# Supplementary Note: Sequential Mutations in a Minibinder Against a Shewanella DUF1579 Domain-Containing Protein

The target was a DUF1579 domain-containing protein from Shewanella, and the binder was a 64-residue minibinder. Residues are numbered sequentially along each chain.

Target sequence: MNIKAMAVSSFSTLKHCSVMLLLTSVAIVQTGHTIPLNAQLEAAYAKQERLQSNPLIGTWQLVSGQYLDEKQQWVDYQHLNLRSIKIISDSHFSFTTIKDVQGSKQFWAAGTGTYQFSDKYYIETPELNSFGVAEGAAFKFEYTLKQDKLFTKRIENGVLKEQEVWQRI

Starting binder sequence: MDPYVREFLESVSKSSYGKEALEEAEKAKSEEEIIRIIEKYAALMLFPAIKAGFLSALNYLRSK

Structure prediction before any mutation:
């Protein structure tokens, strides 16, 4: 269960603890507040619940990346001068990557498809893509979310092959 | 060599196949040879992010 501890303290107008949890106490919370307050509480709760159920939803900008080449050497994306934005909705992902060279923009890659996720894995199926993968092919990543950063790792047969850092924007 | 393609090859030349592609392209005597070289390394490249770059460069050269 990933509900943040809204126990978190109550609003100043709420009794105990609680807006909290809502239970929150639960029953306690039905006061004769004006329309805006009750509606605000319901909206805040729905937003928090939605974020807790799928925290990957958002817009992400590529910060850094590295991959392991065919001679087992780590190669940094920094030399490619790439700008990439990935949007993750409740059902799909879509990204576009451009190489920016002194007033000229070179198309690099784009992909759009569906995804699945769990506590540890994020799996993309890029139905529309510019990089030569068949429809239905999937890319499995281990991921970690820390604040506004998404860390992804692709591991094949126990060997880390690539890793990226994305920043929520 | 086309400046756009040279910039691409130099940027990927930190990897082994990228380095090989640049070295072969520097010896090429025609743009048709460069197309064949980029096609070869696009097929050999296993990493989607870099393969995408090779395919984009190939599409650029074929559509000039």
């Amino acid at each position: 269960m990933n509900i943040k501890a809204m126990a978190v303290s109550s609003f100043s107008t709420l009794k105990h603890c609680s807006v909290m949890l809502l239970l929150t106490s639960v029953a306690i919370v039905q006061t004769g507040h004006t329309i805006p307050l009750n509606a605000q509480l319901e909206a805040a709760y729905a937003k928090q619940e939605r974020l807790q159920s799928n925290p990957l939803i958002g817009t992400w900008q590529l910060v850094s990346g590295q991959y392991l080449d065919e001679k087992q050497q780590w190669v940094d994306y920094q030399h490619l001068n790439l700008r990439s934005i990935k949007i993750i909705s409740d059902s799909h992902f879509s990204f576009t990557t451009i190489k920016d060279v002194q007033g000229s923009k070179q198309f690099w890659a784009a992909g759009t498809g569906t995804y699945q996720f769990s506590d540890k894995y994020y799996i993309e199926t890029p139905e529309l893509n510019s990089f030569g993968v068949a429809e239905g092919a999937a890319f499995k990543f281990e991921y970690t979310l820390k604040q506004d950063k998404l860390f992804t790792k692709r591991i094949e047969n126990g060997v880390l092959k690539e890793q990226e850092v994305w920043q929520r924007i | 060599m086309d400046p756009y393609v040279r910039e691409f090859l130099e940027s990927v030349s930190k990897s082994s196949y990228g380095k090989e592609a640049l070295e072969e392209a520097e010896k090429a005597k025609s743009e048709e040879e460069i197309i064949r070289i980029i096609e070869k390394y696009a097929a050999l490249m296993l990493f989607p992010a870099i393969k995408a770059g090779f395919l984009s460069a190939l599409n650029y050269l074929r559509s000039k």

## The site and the starting interface

The site on the target was built mostly from strands and loops. Hydrophobic and aromatic side chains (Y67, L80, L82, V101, F107, W108, A109, F131, F139) lay beside charged ones: acidic D69, E70 and E162, and basic K71, K99, R154 and K161.

In the starting model, the binder met this surface with helix 1 (Y4, E7, F8, S11), the loop after it (K14, S15), the start of helix 2 (S16, Y17), and the loop and helix that hold F47 through S56.

Mutations were tried in sequence, each on the best design so far, called the parent. Nothing was measured in a laboratory: the structures, and the effect called for each mutation, came from a structure prediction model's own judgment of the interface. Whether any of these designs binds is unknown.

## Trial 1: F8M/V12F/A52T

The first parent was the starting design. On helix 1, F8 packed against target W108, and V12 made only light contact with L80 and W108. On helix 4, A52 sat against A109 and F131. The mutations exchanged one aromatic residue for a flexible thioether, enlarged V12, and made A52 slightly larger and polar.

Due to F8M/V12F/A52T, the interaction was predicted to be severely undermined, and the parent was kept. The model offered no trustworthy placement of the variant, so its new contacts could not be read. The three changes came together, and the fault could not be assigned to any one of them.

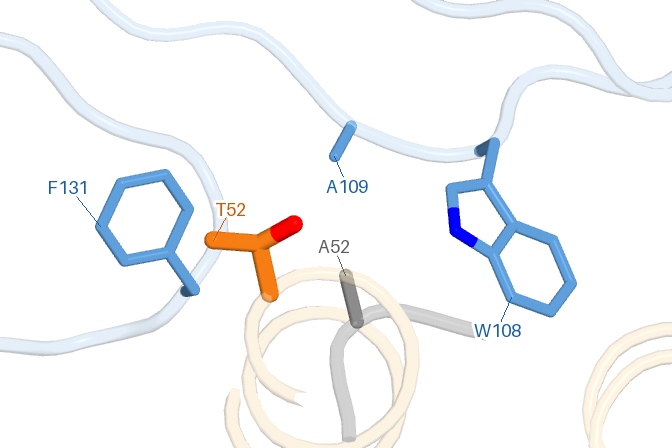
A52T (trial 1), with the old side chain in gray, the new one in orange and target residues W108, A109 and F131 in blue. These views use one predicted model apiece and draw its polar contacts as dashes; the text follows the consensus of the predictions, so the two can differ.

## Trial 2: E7A

E7, on helix 1, packed against target V101, with the basic residue K99 nearby. Alanine removed both the length and the negative charge of the side chain.

Once E7A was introduced, the binder became a much weaker one by prediction, and the parent stayed in place. No dependable pose emerged. A likely reason is the loss of an acidic side chain from a basic neighborhood, along with its packing on V101.

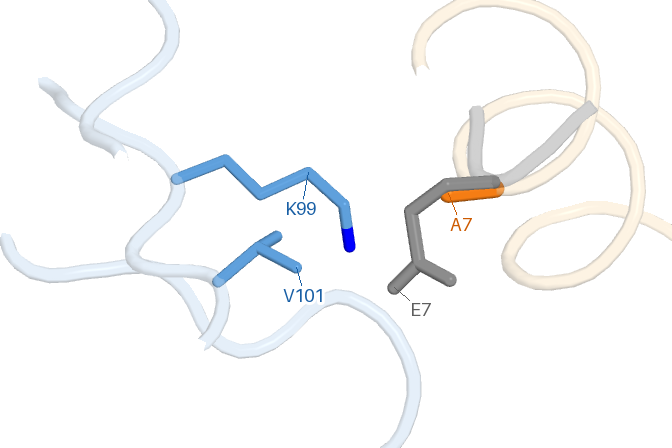
E7A (trial 2), with the variant laid onto the earlier design's pose, near target residues K99 and V101.

## Trial 3: S56K

S56, on helix 4, packed on target F107, and its side chain hydrogen-bonded to that residue's backbone. Lysine put a long, positively charged chain at this position.

Entry S56K, predicted effect: strongly unfavorable for binding. The parent was retained. The binder's position could not be modelled with confidence; plausibly, a bulky charge was poorly suited to a place beside the aromatic residues F107 and W108.

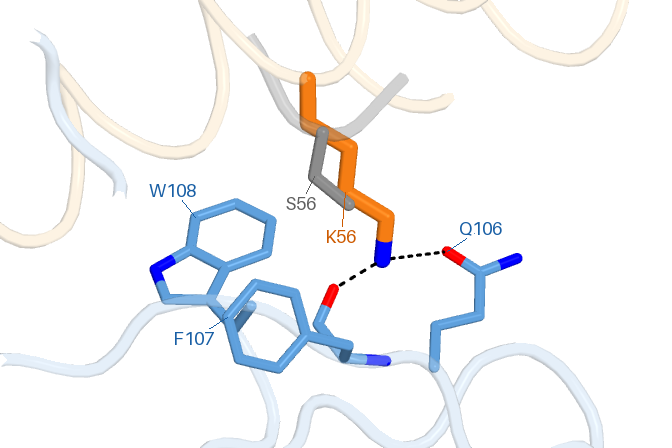
S56K (trial 3), near target residues Q106, F107 and W108.

## Trial 4: Y4V/A49R/G53A

Y4, on helix 1, packed on target Q106. On helix 4, A49 made a backbone hydrogen bond to W108, and G53 touched W108 lightly. The mutations trimmed the tyrosine to valine, replaced A49 with long, charged arginine, and added a methyl group at G53.

As a variant of the parent, Y4V/A49R/G53A was predicted to be a far weaker binder of the target, and it was not carried forward. The model could not place it reliably, and the trial did not show which change was responsible.

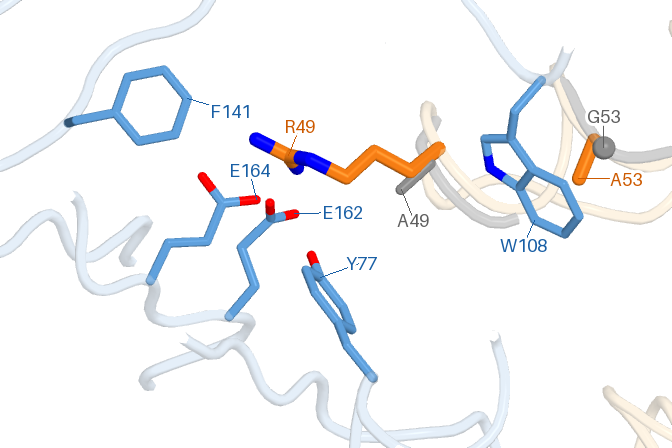
A49R and G53A (trial 4), with the variant laid onto the earlier design's pose, near target residues Y77, W108, F141, E162 and E164.

## Trial 5: S15G/F47H/S56A

S15, in the loop after helix 1, packed on target Y67. F47, in the loop before helix 4, packed on Y67, L68 and D69. S56 still had its packing and hydrogen bond at F107. The mutations removed the side chain at 15, exchanged phenylalanine for a polar aromatic ring at 47, and removed the hydroxyl at 56.

Introducing S15G/F47H/S56A gave a large predicted improvement in binding, and the triple variant became the new parent. G15 kept only light contact with Y67, D69 and V75. H47 retained the packing of F47 and added a side-chain hydrogen bond to the backbone of L68. A56 gave up its hydrogen bond but packed on both F107 and W108. The gain belonged to the set, since no single change was isolated.

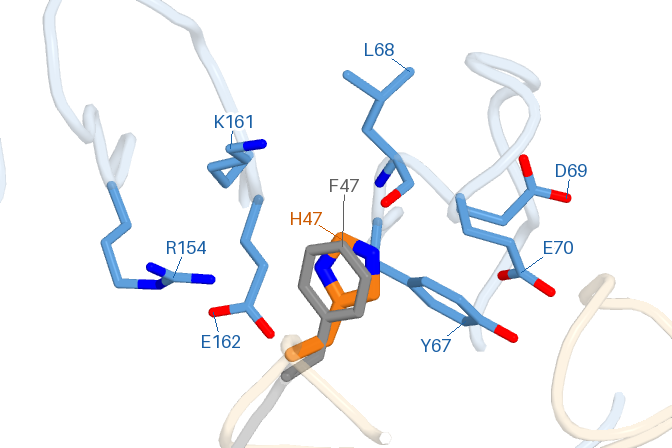
F47H (trial 5), near target residues Y67, L68, D69, E70, R154, K161 and E162.

## Trial 6: I50M

I50, on helix 4, packed on target Y67. Methionine kept the position hydrophobic while making the side chain longer and more flexible.

Due to I50M, the interaction was predicted to be essentially undisturbed, and the parent was kept. M50 still packed on Y67 and also reached L80, while A52 gained packing on A109. The likely reason for the even result is that one hydrophobic side chain replaced another.

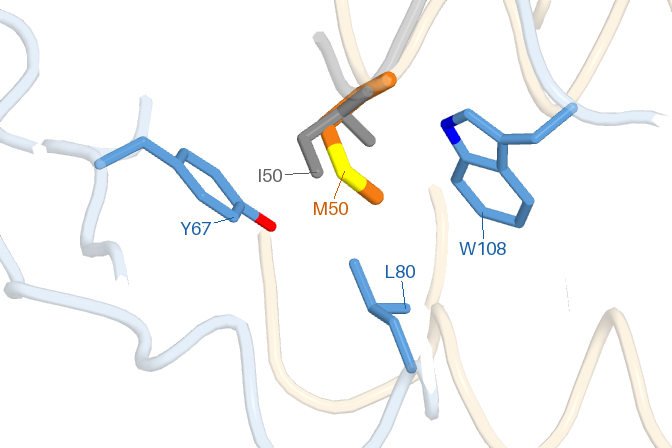
I50M (trial 6), near target residues Y67, L80 and W108.

## Trial 7: E7V/V12L/K14L

E7 packed on target V101, V12 lightly touched Y67, L80 and W108, and K14, in the loop after helix 1, packed on H79. Together the mutations removed one negative and one positive charge and enlarged the side chain at 12.

Once E7V/V12L/K14L was introduced, the binder became a much weaker one in the model's estimate, and the parent was unchanged. The pose was too uncertain to interpret. Loss of the acid at 7 may have contributed, as E7A had also been unfavorable, but this trial did not separate the three effects.

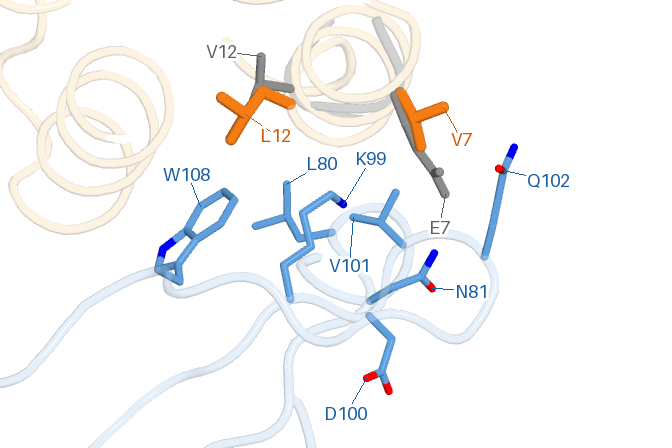
E7V and V12L (trial 7), with the variant laid onto the earlier design's pose, near target residues L80, N81, K99, D100, V101, Q102 and W108.

## Trial 8: Y17E

Y17, near the start of helix 2, packed on target E70. Glutamate replaced its aromatic ring with a negative charge, next to a stretch of the target that was itself acidic.

Entry Y17E, predicted effect: favorable for binding. It became the new parent. E17 lay close to the like charges of D69 and E70, an apparent drawback, but its side chain hydrogen-bonded to the backbone of E70. Elsewhere, E7 formed a salt bridge with K99, and Y4 lost its packing on V101. The new polar contacts probably outweighed the repulsion.

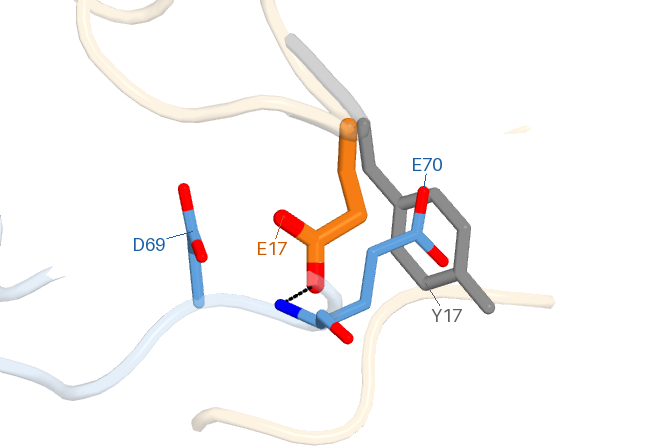
Y17E (trial 8), near target residues D69 and E70.

## Trial 9: K14L/S16Y/H47Y

K14 packed on target H79. S16, on helix 2, hydrogen-bonded to D69 through both backbone and side chain and packed on K71. H47 packed on Y67 and hydrogen-bonded to the backbone of L68. The mutations replaced a charged chain with a hydrophobic one, a small serine with a large tyrosine, and histidine with a bulkier aromatic residue.

As a variant of the parent, K14L/S16Y/H47Y was predicted to be a far weaker binder of the target, and the parent was kept. No credible pose was available. The S16 contacts with D69 were one possible loss, but the trial could not single them out.

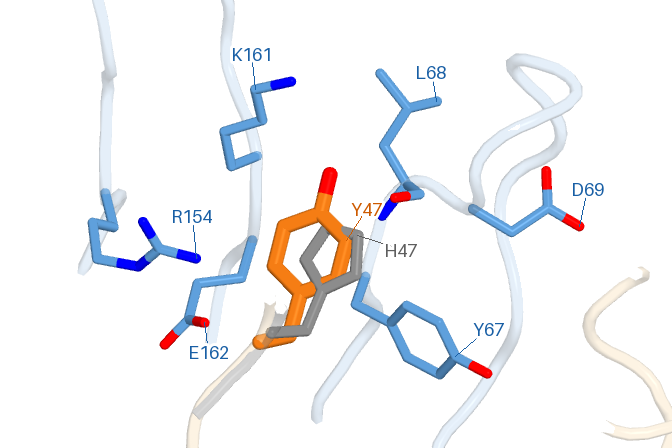
H47Y (trial 9), with the variant laid onto the earlier design's pose, near target residues Y67, L68, D69, R154, K161 and E162.

## Trial 10: A52I

A52, on helix 4, packed on target A109 and F131. Isoleucine kept the position hydrophobic but added considerable bulk.

Introducing A52I gave a steep predicted decline in binding, and the parent remained. The model did not commit to a placement. Because hydrophobic character was preserved, the added size was the likelier problem.

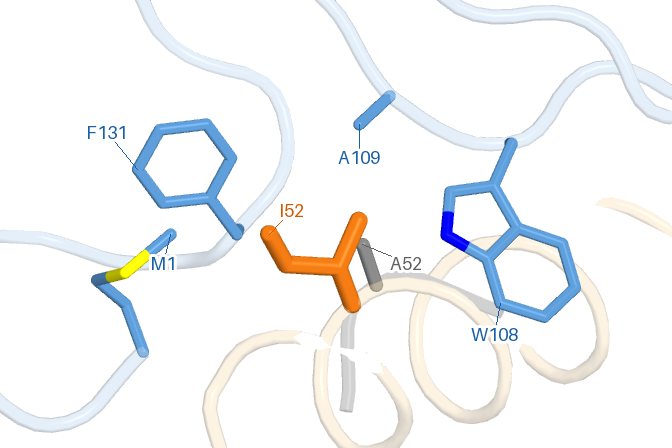
A52I (trial 10), near target residues M1, W108, A109 and F131.

## Trial 11: E17A

E17 packed on target E70 and hydrogen-bonded to its backbone, with the acidic groups of D69 and E70 close by. Alanine removed the charge, and with it both the repulsion and the side chain's hydrogen bond.

Due to E17A, the interaction was predicted to be undermined, plainly though not drastically, and E17 stayed in the parent. A17 made a backbone hydrogen bond to E70, Y4 regained packing on V101, and P48 packed on R154, but the salt bridge between E7 and K99 disappeared. The lost polar contacts probably mattered more than relief from the like charges.

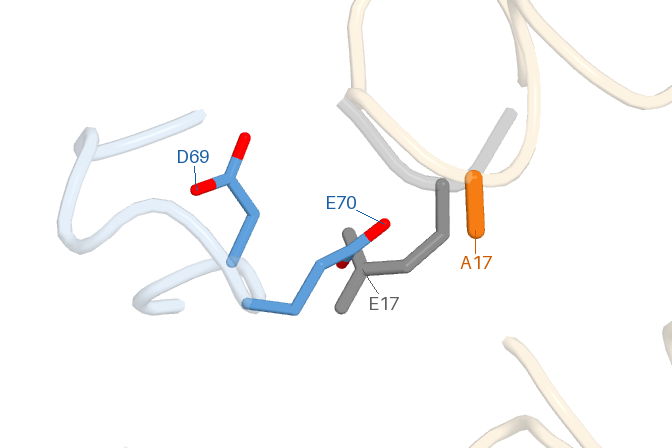
E17A (trial 11), near target residues D69 and E70.

## Trial 12: I50T

I50 packed on target Y67. Threonine has a similar branched shape but is smaller and carries a hydroxyl.

Once I50T was introduced, the binder became a much weaker one according to the prediction, and the parent was retained. Its pose was not reliable. Since methionine had been tolerated here, reduced hydrophobic contact was the likely cause.

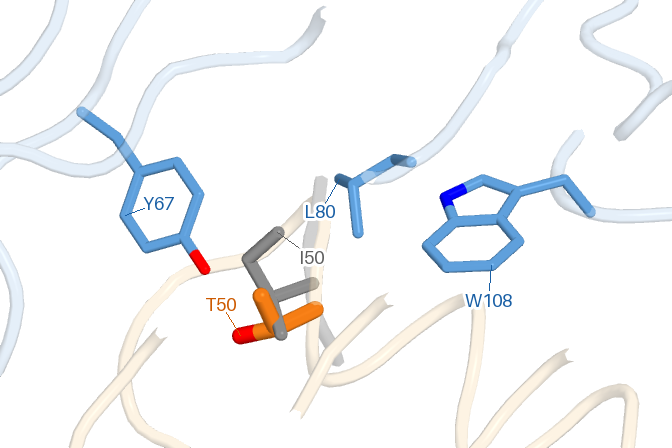
I50T (trial 12), near target residues Y67, L80 and W108.

## Trial 13: V12L

V12, on helix 1, lightly touched target Y67, L80 and W108. Leucine was a modest hydrophobic enlargement, tested this time alone.

Entry V12L, predicted effect: strongly unfavorable for binding. The parent did not change. L12 packed on F107, but the whole binder shifted, and the E7 salt bridge with K99 and the A52 packing on F131 were lost. The extra bulk probably did not fit the parent's arrangement.

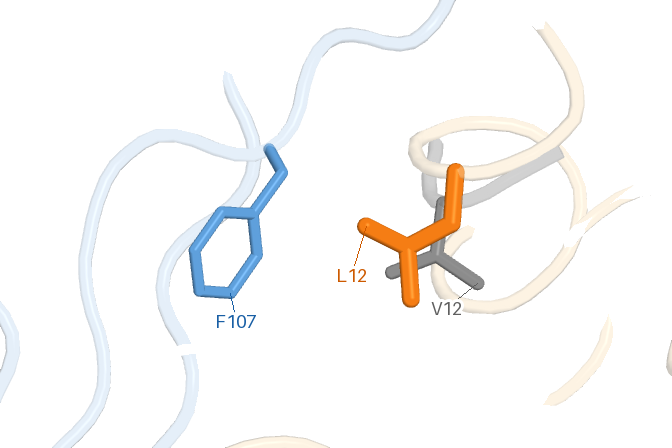
V12L (trial 13), with the old binder laid onto the new pose, near target residue F107.

## Trial 14: G15A

G15, in the loop after helix 1, made light contact with target Y67, D69 and V75. Alanine added a single methyl group.

As a variant of the parent, G15A was predicted to be a far weaker binder of the target, so glycine was kept. A15 packed on Y67 and V75, and Y4 packed on V101, yet the E7 salt bridge with K99 and the E17 hydrogen bond to the backbone of E70 were both lost. The local packing seems to have cost more valuable polar contacts.

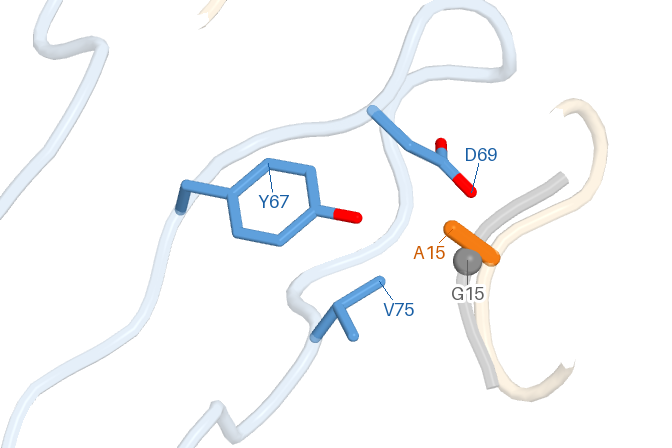
G15A (trial 14), near target residues Y67, D69 and V75.

## Trial 15: A52W

A52 again packed on target A109 and F131. Tryptophan offered a large aromatic surface to a region rich in aromatic residues.

Introducing A52W gave a large predicted decline in binding, and the parent was kept. W52 packed on F95, A109, F131 and F139, P48 gained R154, and I50 gained L80. These added contacts do not explain the result; strain from the side chain's size is possible, but was not shown.

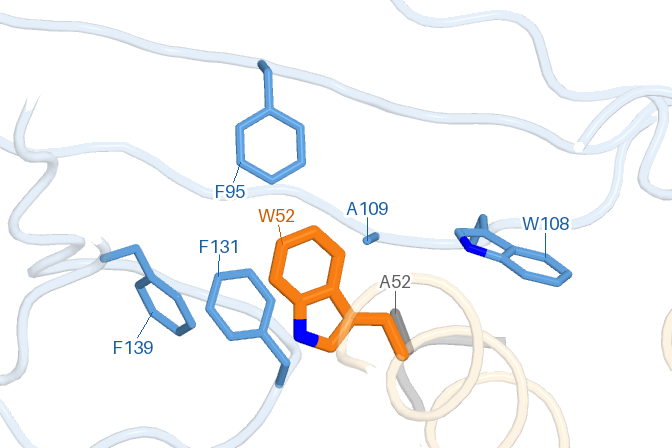
A52W (trial 15), near target residues F95, W108, A109, F131 and F139.

## Trial 16: A49L

A49, on helix 4, made a backbone hydrogen bond to target W108, while its small side chain contributed little. Leucine added hydrophobic bulk.

Due to A49L, the interaction was predicted to be reinforced, and the variant became the new parent. L49 packed on Y77, L82 and W108 and kept the backbone hydrogen bond; P48 also packed on R154. The gain probably came from filling a hydrophobic area without losing the existing bond.

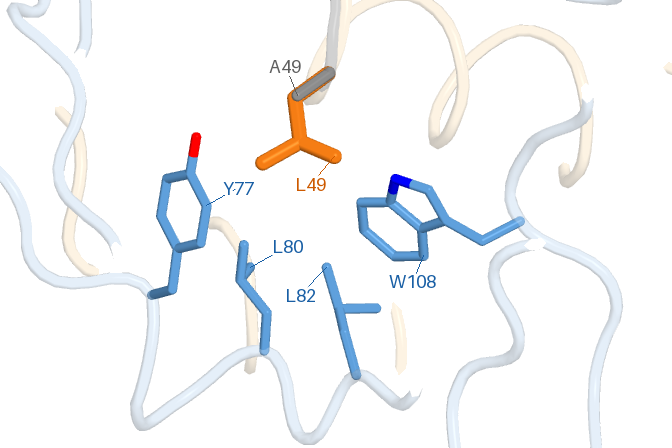
A49L (trial 16), near target residues Y77, L80, L82 and W108.

## Trial 17: Y4I/E7D/H47F

Y4 packed on target Q106. E7 packed on V101 and formed a salt bridge with K99. H47 packed on Y67 and hydrogen-bonded to the backbone of L68. The mutations replaced tyrosine with an aliphatic residue, shortened the acid by one carbon, and returned phenylalanine to position 47.

Once Y4I/E7D/H47F was introduced, the binder became neither a tighter nor a weaker one by prediction, and the parent was kept. I4 still packed on Q106, and D7 preserved both E7 contacts. F47 packed on Y67 but lost the hydrogen bond to L68, while S11 gained one to the backbone of H79. Gains and losses may have balanced, though individual effects remained hidden.

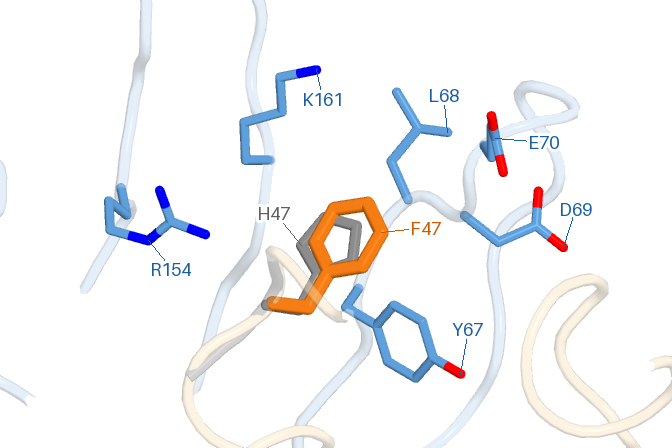
H47F (trial 17), near target residues Y67, L68, D69, E70, R154 and K161.

## The final design

The best design overall was the parent from trial 16, which carried S15G, Y17E, F47H, A49L and S56A. It was predicted to be far better than the starting design, with a confidently modelled interface.

Final binder sequence: MDPYVREFLESVSKGSEGKEALEEAEKAKSEEEIIRIIEKYAALMLHPLIKAGFLAALNYLRSK

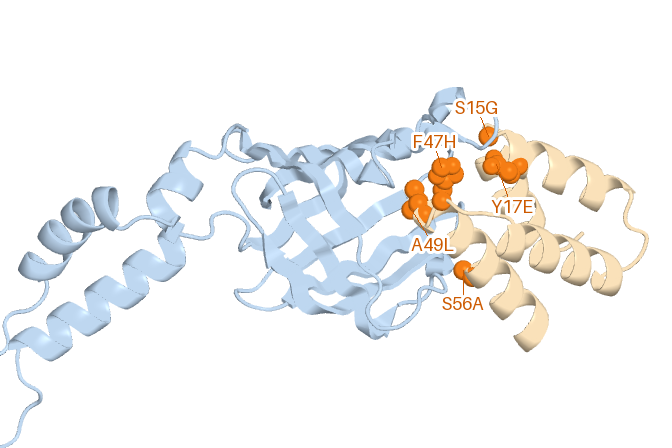
The whole final complex, with the target in pale blue, the binder in pale orange, and side chains that differ from the start shown as orange spheres.

## What this target wants from a binder

The predictions favor an acidic side chain at binder position 7, facing target K99 and V101. Alanine was strongly unfavorable there, whereas aspartate was tolerated as part of a neutral set. At position 17, glutamate was favored over both tyrosine and alanine, despite the acidic target residues nearby, probably because its side chain reached the backbone of E70. Nearby like charge is therefore a warning, not a veto.

On helix 4, the predictions favor hydrophobic side chains matched in size to their surroundings. Leucine suited position 49, against Y77, L82 and W108. Position 50 accepted isoleucine or methionine, but not threonine. Position 52 was best left as alanine: isoleucine and tryptophan were both strongly unfavorable, even though tryptophan made more contacts. At position 56, lysine is best avoided; alanine belonged to a favorable set, so its own contribution is unproven.

Compactness also mattered where helix 1 leads into the loop. Valine was favored over leucine at 12, and glycine over alanine at 15, although neither parent residue made more than light contact. Such positions can govern how the rest of the binder sits.

Other lessons remain tentative. F8 against W108, K14 against H79 and S16 against D69 are reasonable contacts to keep, but their replacements were tested only in groups. Histidine at 47 arrived in a favorable set, and phenylalanine returned there in a neutral one, so the predictions do not establish a clear preference. Position 4 is similarly open: isoleucine appeared in a neutral set, valine in an unfavorable one.

Overall, the predictions favor well-placed polar contacts around K99, D69 and E70, a fitted hydrophobic helix 4 over Y67, W108 and F131, and caution about adding bulk merely to gain contacts.